Researcher: This site on a transcriptional repressor from Planctomycetota poses a chemical problem: polar backbone groups lie beside oily side chains, and a binder must cover the surface without leaving buried polar groups unpaired.

The target sequence is: MSVERRTTRQQRAVRSAILEAGRPLSIEEIHEEARASAPTIGLRTVYRVVRRLEEDREIAPVTLPGKPNRYESADVAATHHHHFHCESCDRVFDVRGCVSRLQQLLPTGFVLAGHELTFWGACEECSTARSTDGAEPGRSRGRQVDRA

The starting 70-residue minibinder is: MRLELRIGRRRVRVEINLYVYDKRARGAAARRPRRLPFTPEVERRLRAFARARGLEIFRLSDRVLFRRLQ

Co-folded model of the target and the binder:
């Protein structure tokens, strides 16, 4: 009885972490988020639950070159969207919209079957932190002269 | 294919993977999409595509094109 309740709590914690994130999460990020409601959950349990959720098609993997998979809800995965990888904080974010007329890239003899776009750079949070390093506290916008 | 673009004051790296059917392919190969080969013609088309949108390409590489549908 108590083992079954702990397992259900752990499964719910992992599911909620992924479904409520608003972006694809790594296994490590899922584990961290799941600890909020399942403090003793281990990484092995997170892997097992993620595998089950993927097999049940509740979540889908997001694959980035040279990186471990991240995971997002199947509902989000069913939408047409792309991903932005922040090189500063290593978070992945969803990018809505599409580049139109990708068929223009195709030479004669090819028909477009699908596409993937991935972006890398600094996210808004990391860009803002970098921009404010030389700014005085309390300034919100506008041009200002940095004084050391 | 991998680009480094300027959008406003920011530099953003973009990986573009296009999956295509080759009209000349036969048999099982005709039923499976393939990654678009990065050829000089594709590069010319990409540069024209970017120019038409006011995008500046700083760096272009085909390394990321090797990601497969398998």
């Amino acid at each position: 009885m108590s083992v079954e309740r702990r397992t259900t709590r752990q499964q719910r914690a992992v599911r909620s972490a992924i479904l409520e994130a608003g972006r694809p999460l790594s296994i490590e990020e899922i584990h961290e988020e799941a600890r909020a409601s399942a403090p003793t959950i281990g990484l092995r349990t997170v892997y097992r639950v993620v595998r089950r959720l993927e097999e049940d098609r509740e979540i889908a993997p997001v694959t980035l070159p040279g990186k471990p998979n991240r995971y997002e809800s199947a509902d989000v995965a069913a939408t047409h969207h792309h991903h932005f990888h922040c090189e500063s904080c290593d978070r992945v974010f969803d990018v809505r919209g599409c580049v139109s007329r990708l068929q223009q890239l195709l030479p004669t003899g090819f028909v477009l079957a699908g596409h993937e776009l991935t972006f890398w750079g600094a996210c808004e949070e990391c860009s803002t932190a970098r921009s404010t390093d030389g700014a005085e506290p309390g300034r919100s916008r506008g041009r200002q002269v940095d004084r050391a | 294919m991998r680009l480094e673009l300027r959008i406003g004051r920011r530099r953003v790296r973009v990986e573009i993977n296009l999956y295509v059917y080759d009209k000349r392919a036969r048999g099982a190969a005709a039923r499976r999409p393939r990654r678009l080969p990065f050829t000089p013609e594709v590069e010319r088309r990409l540069r024209a595509f970017a120019r038409a949108r006011g995008l500046e390409i700083f760096r272009l590489s085909d390394r990321v094109l090797f990601r497969r549908l398998q």

Modeller: Every structure and binding effect here comes from computation, not measurement. Swaps are always in the binder, and each mutant is compared with the baseline, the best design so far.

Researcher: In which direction do Y21H, E41V, F49Y and R67L push binding?

Modeller: Nowhere much, by prediction, so the baseline stays. On the binder's helix, Tyr49 gains a hydrogen bond to the backbone of target Ser100, while binder Arg53 loses its own, perhaps an even trade. Binder His21 keeps the backbone bond to target Val111.

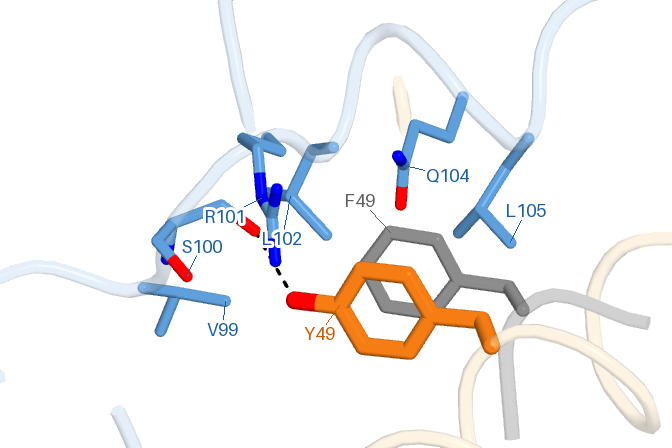
F49Y near target Ser100, Leu102 and Leu105, with the old side chain gray, the new one orange and target residues blue. Only one of the repeated predictions is pictured each time, with dashes for its possible hydrogen bonds; the text goes by what most predictions agree on, which may be fewer bonds.

Researcher: Does the mutant with V12S, R13M, Y19P and R53K retain less affinity than the baseline?

Modeller: Yes, far less is predicted, and no reliable bound arrangement emerges. In the baseline, the binder's strand pairs through Tyr19 with the backbone of target Ala113 and Gly114. Proline lacks an amide hydrogen and could break that pairing, though removing binder Arg13's salt bridge to target Glu87 may also matter.

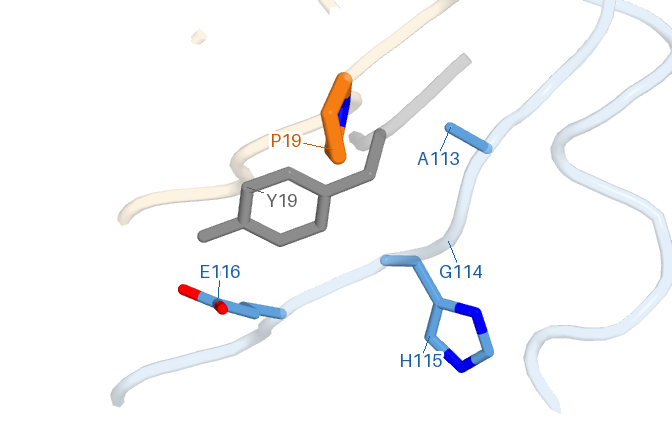
Y19P beside target Ala113, Gly114 and Glu116.

Researcher: Explain what E15D, Y21V, K23L and D62G do to binding.

Modeller: They leave predicted binding about unchanged and are not kept. Binder positions 15, 21 and 23 retain their backbone bonds to target Thr118, Val111 and Gly109, which plausibly explains the tolerance. Binder Asp15 adds a hydrogen bond to target Trp120, without a net gain for the mutant.

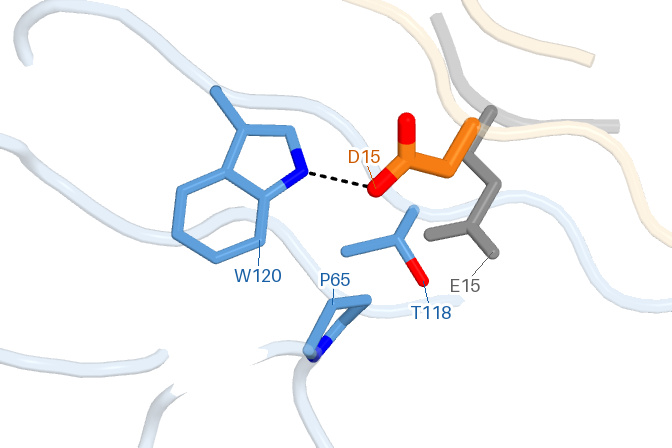
E15D with target Thr118 and Trp120.

Researcher: What's the likely effect of A50R and R53L?

Modeller: A predicted gain, making this the baseline. Binder position 53 trades its hydrogen bond to target Ser100 for slight contact with target Val99 and Leu102, while position 50 still has no steady partner. The binder shifts, bringing its Met1 against target Leu105 and its Glu56 to target Val99 and Ser100. That repositioning may be the benefit.

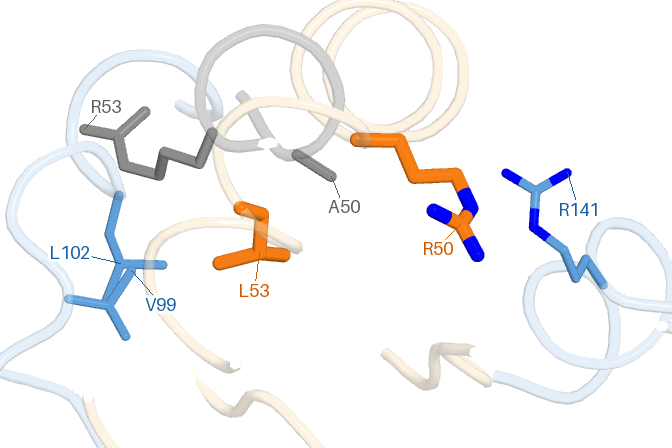
R53L and A50R near target Val99, Leu102 and Arg141, with the old binder laid onto the new pose.

Researcher: Do R6K, F38D and D62Y reduce how well the binder holds on?

Modeller: No, the modelled hold becomes firmer, and all three carry forward. None of these positions steadily touches the target before or after, so their contacts don't explain it. Elsewhere, binder Ser61 and Val64 settle against target Phe84 and Cys123, while the strand loses some packing on target Phe119 and Trp120.

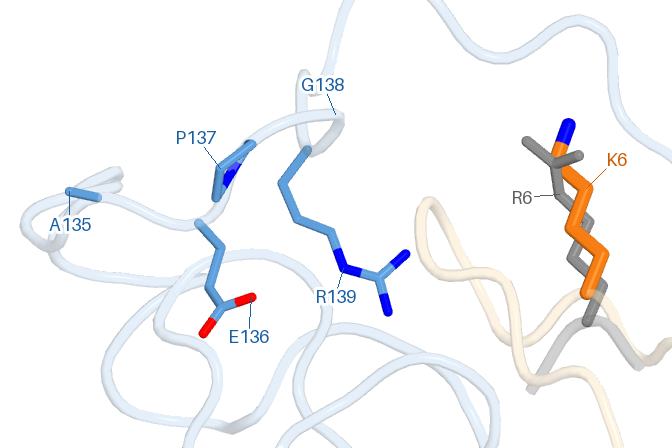
R6K with target residues Ala135 through Arg139.

Researcher: Should I expect V12I, F49A and L65I to boost binding?

Modeller: No, expect no real change, so the baseline stands. Binder Ile65 rests on target Phe84 as leucine does, and position 12 remains a marginal contact. Trimming binder Phe49 removes its packing against target Gln104, suggesting that the ring is dispensable here.

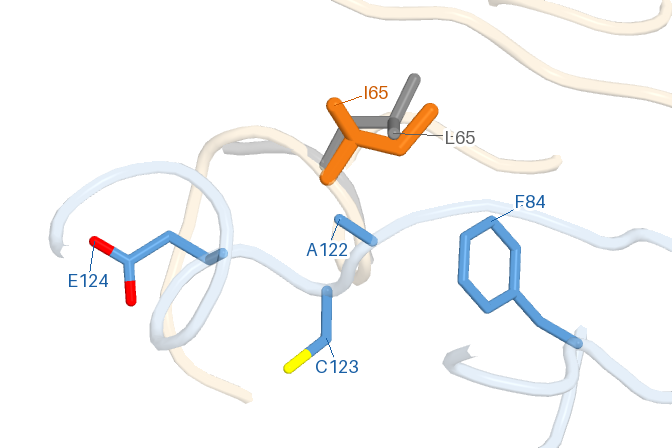
L65I near target Phe84, Cys123 and Glu124.

Researcher: Which way do E15Q, Y19H, R34M and F66V push binding?

Modeller: Downward, in the prediction. Binder His19 preserves the backbone pairing but lacks tyrosine's hydrogen bond to target Glu116, a possible cause. Binder Gln15 adds packing on target Trp120, position 34 still grazes target Phe110, and position 66 loses its faint contact with target Glu124.

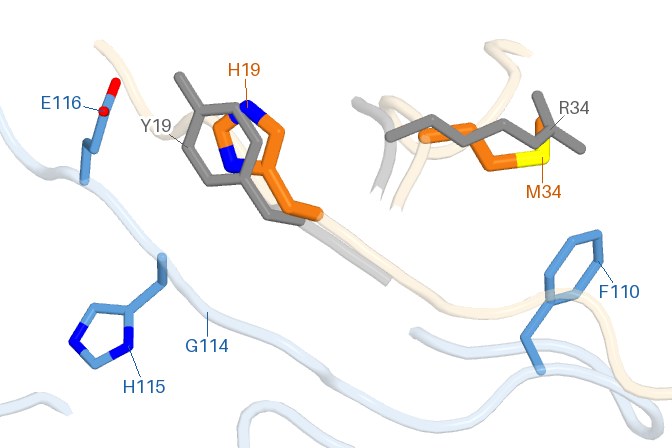
Y19H and R34M with target Phe110, Gly114 and Glu116.

Researcher: Does the mutant with R2S, V12I, F49A and L55Y retain less affinity?

Modeller: No, it is predicted to hold more and becomes the baseline. Binder Ile12, larger than valine, now lies against target Phe84, a reasonable hydrophobic match. Yet V12I and F49A bring no gain alongside L65I, so the difference may involve keeping binder Leu65 or adding Ser2 and Tyr55, although neither newcomer steadily touches the target.

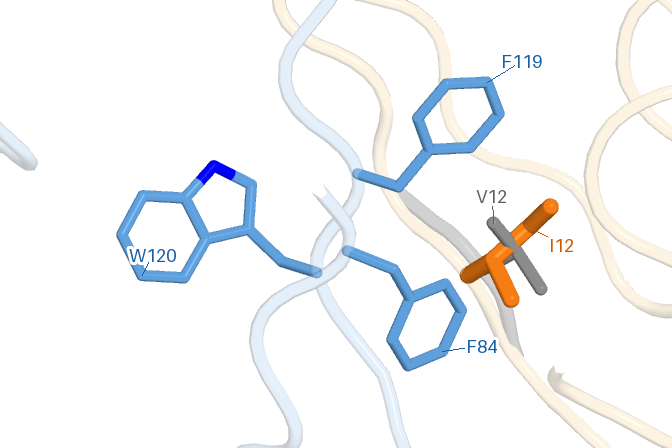
V12I beside target Phe84, Phe119 and Trp120.

Researcher: Explain what N17L and L46S do to binding.

Modeller: They impair computed binding. Binder Leu17 keeps the backbone bond to target Glu116, but on the helix, small polar Ser46 scarcely reaches target Leu105, which leucine covers. Lost hydrophobic contact is a plausible cause, and binder Tyr19 also loses its hydrogen bond to target Glu116.

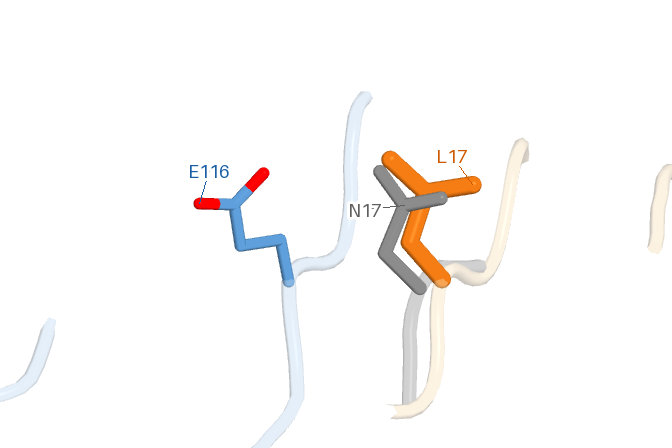
N17L beside target Glu116.

Researcher: What's the likely effect of K23R, L53N and F66Y?

Modeller: A large predicted loss. Binder Arg23 reproduces lysine's contacts, and position 66 gives up only a glancing one. Binder Leu53, however, sits against target Leu105 in this baseline, whereas asparagine merely brushes target Gln104. Making that oily contact polar probably contributes.

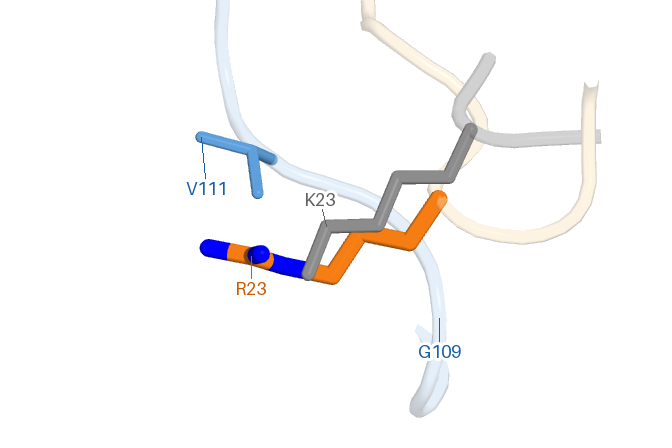
K23R with target Gly109 and Val111.

Researcher: Do E15D, V42E and L60I loosen the binder's hold?

Modeller: Yes, the modelled hold is reduced. Charged Glu42 on the binder loses valine's packing against target Pro107, and binder Ile60 keeps target Phe119 but lets go of target Gly97 and Cys98. These helix changes are likelier causes than E15D, which also appears in an earlier neutral mutant.

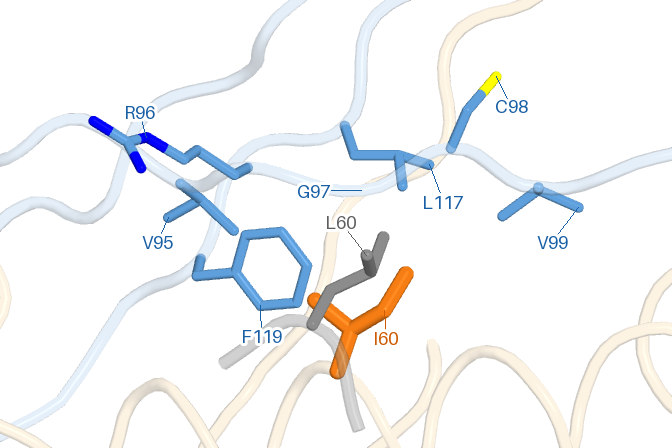
L60I near target Gly97, Cys98 and Phe119.

Researcher: Should I expect a boost from L18M, P33A and R45Y?

Modeller: No, expect a decline. Binder Arg45 donates hydrogen bonds to the backbone of target Gln104 and Leu106, whereas tyrosine just leans on target Pro107. Binder Met18 loses target Leu105, and binder Ala33 hardly reaches target Ala113. Any of these losses could contribute.

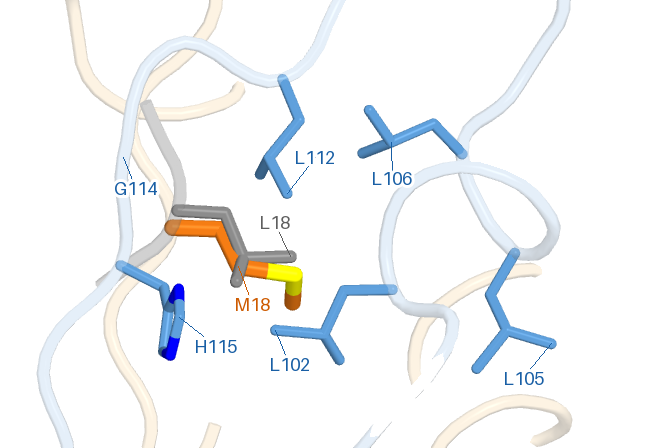
L18M among target Leu102, Leu105 and Leu112.

Researcher: In which direction do E15Q, E56K and V64K move binding?

Modeller: Sharply downward, by prediction. Binder Lys56 keeps a bond to the backbone of target Ser100 but brings positive charge near target Arg101. Binder Lys64 loses valine's packing on target Phe84, Phe93 and Cys123, plus the backbone bond to target Glu124. Repulsion and lost packing are both plausible causes, while binder Gln15 stays paired.

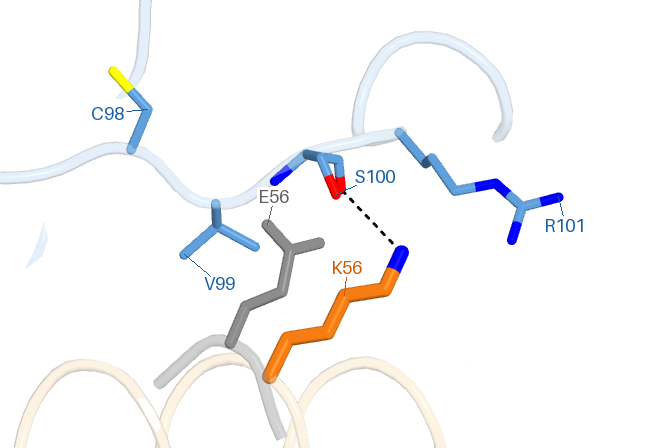
E56K near target Val99, Ser100 and Arg101.

Researcher: Does the mutant with L46I, E56Q, L60F and V64I retain less affinity?

Modeller: Yes, its computed affinity is much lower. Binder Phe60 touches more of the target than leucine, but Ile64 leaves its aromatic patch for target Val95. Binder Ile46 only skims target Leu105, and Gln56 loses the bond to target Ser100's backbone. The bulky ring may unseat the helix, though no swap is isolated.

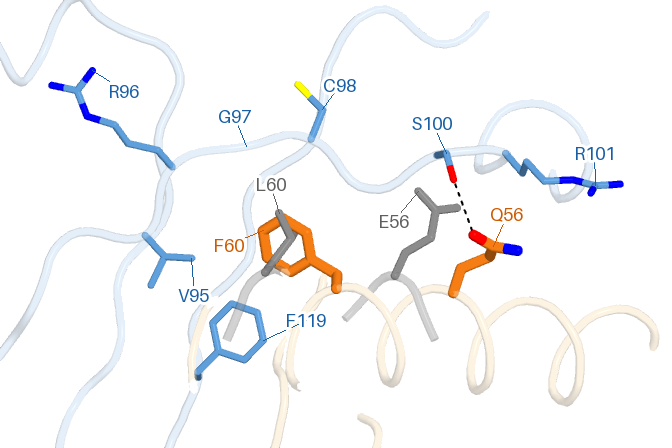
L60F and E56Q with target Gly97, Ser100, Arg101 and Phe119.

Researcher: Explain what R45S and A49Y do to binding.

Modeller: They weaken predicted binding. Binder Ser45 bonds to the backbone of target Leu105 but gives up arginine's bonds to target Gln104 and Leu106 and its packing on the target leucines. Binder Tyr49 adds contact with target Gln104 and Leu105, apparently without making up for the shorter side chain.

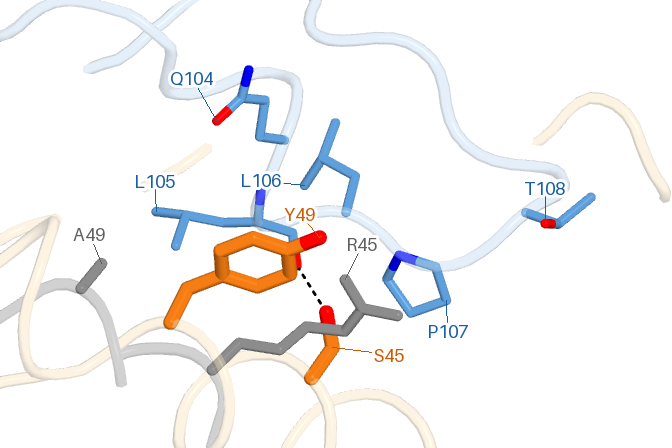
R45S and A49Y along target Gln104 through Thr108.

Researcher: What's the likely effect of R11L, L36I, E56S and R67S?

Modeller: A steep loss is predicted. Binder Ser56 seems too short for glutamate's hydrogen bonds to target Ser100, and Ile36 in the binder's loop loses leucine's snug contact with target Leu106 and Phe110. Binder positions 11 and 67 are peripheral before and after, making them weaker suspects.

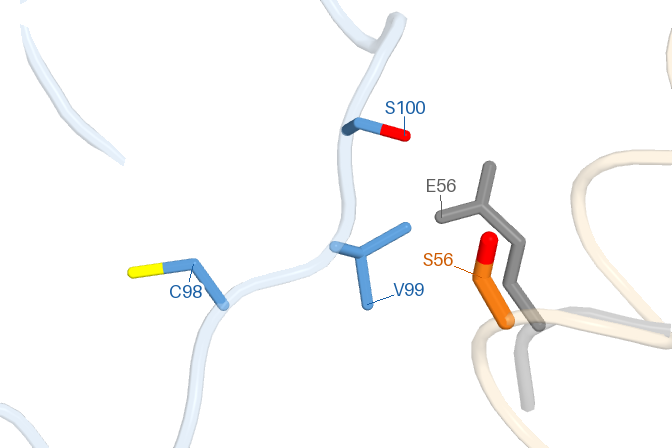
E56S beside target Cys98, Val99 and Ser100.

Researcher: Do E15Q, Y21A and L65F reduce the binder's hold?

Modeller: Yes, the predicted hold is greatly reduced. Backbone pairing survives at binder positions 15 and 21, but Ala21 loses contact with target Ala113. Histidine and valine lose it too in neutral mutants, so that alone explains little. Binder Phe65 stays on target Phe84 while binder Ile12 comes off it, which might reflect crowding.

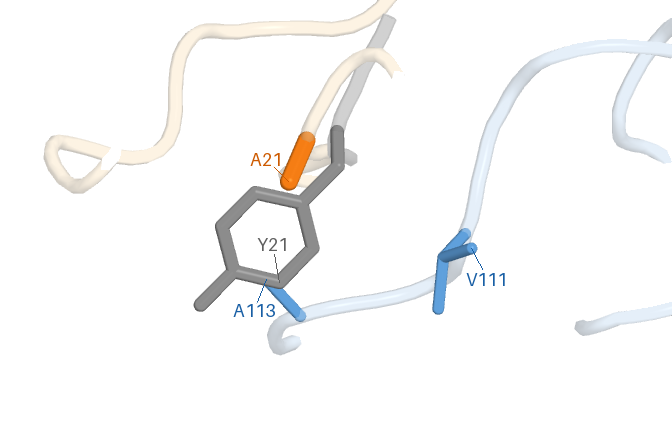
Y21A with target Val111 and Ala113.

Researcher: Which design comes out best overall?

Modeller: The one carrying A50R and R53L, then R6K, F38D and D62Y, then R2S, V12I, F49A and L55Y. It is predicted to bind far better than the start, with a confidently modelled interface.

Its sequence is: MSLELKIGRRRIRVEINLYVYDKRARGAAARRPRRLPDTPEVERRLRAARRALGYEIFRLSYRVLFRRLQ

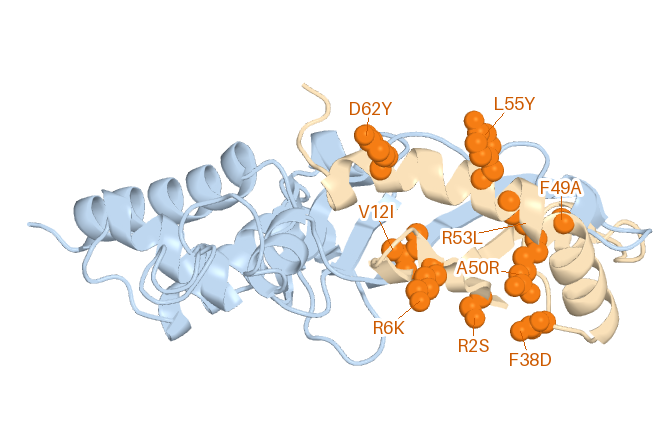
The whole final complex, with the target pale blue, the binder pale orange and side chains that differ from the start as orange spheres.

Researcher: What does this target want from a binder?

Modeller: The predictions favor a binder strand that pairs with the target's backbone from Gly109 to Trp120. Along it, hydrophobic Ile12, Val14, Ile16, Leu18 and Val20 cover the target's leucines and phenylalanines, joined by the binder's loop residue Leu36. Binder Arg13 and Tyr19 supply polar partners for target Glu87 and Glu116.

On the binder's helix, they favor aliphatic side chains of fitting shape: Val42 on target Pro107, Leu46 and Leu53 on target Leu105, Leu60 on target Phe119, and Val64 and Leu65 on target Phe84. Long polar side chains at binder Arg45 and Glu56 reach the target's backbone, while binder position 49 can be small.

They disfavor proline in the paired strand, polar replacements at the oily contacts, positive charge near target Arg101, and shortening binder Arg45 or Glu56. Extra bulk at binder positions 60 and 65 also accompanies predicted losses, as does E15Q wherever it appears. Because the swaps come in groups, each of these preferences remains an inference.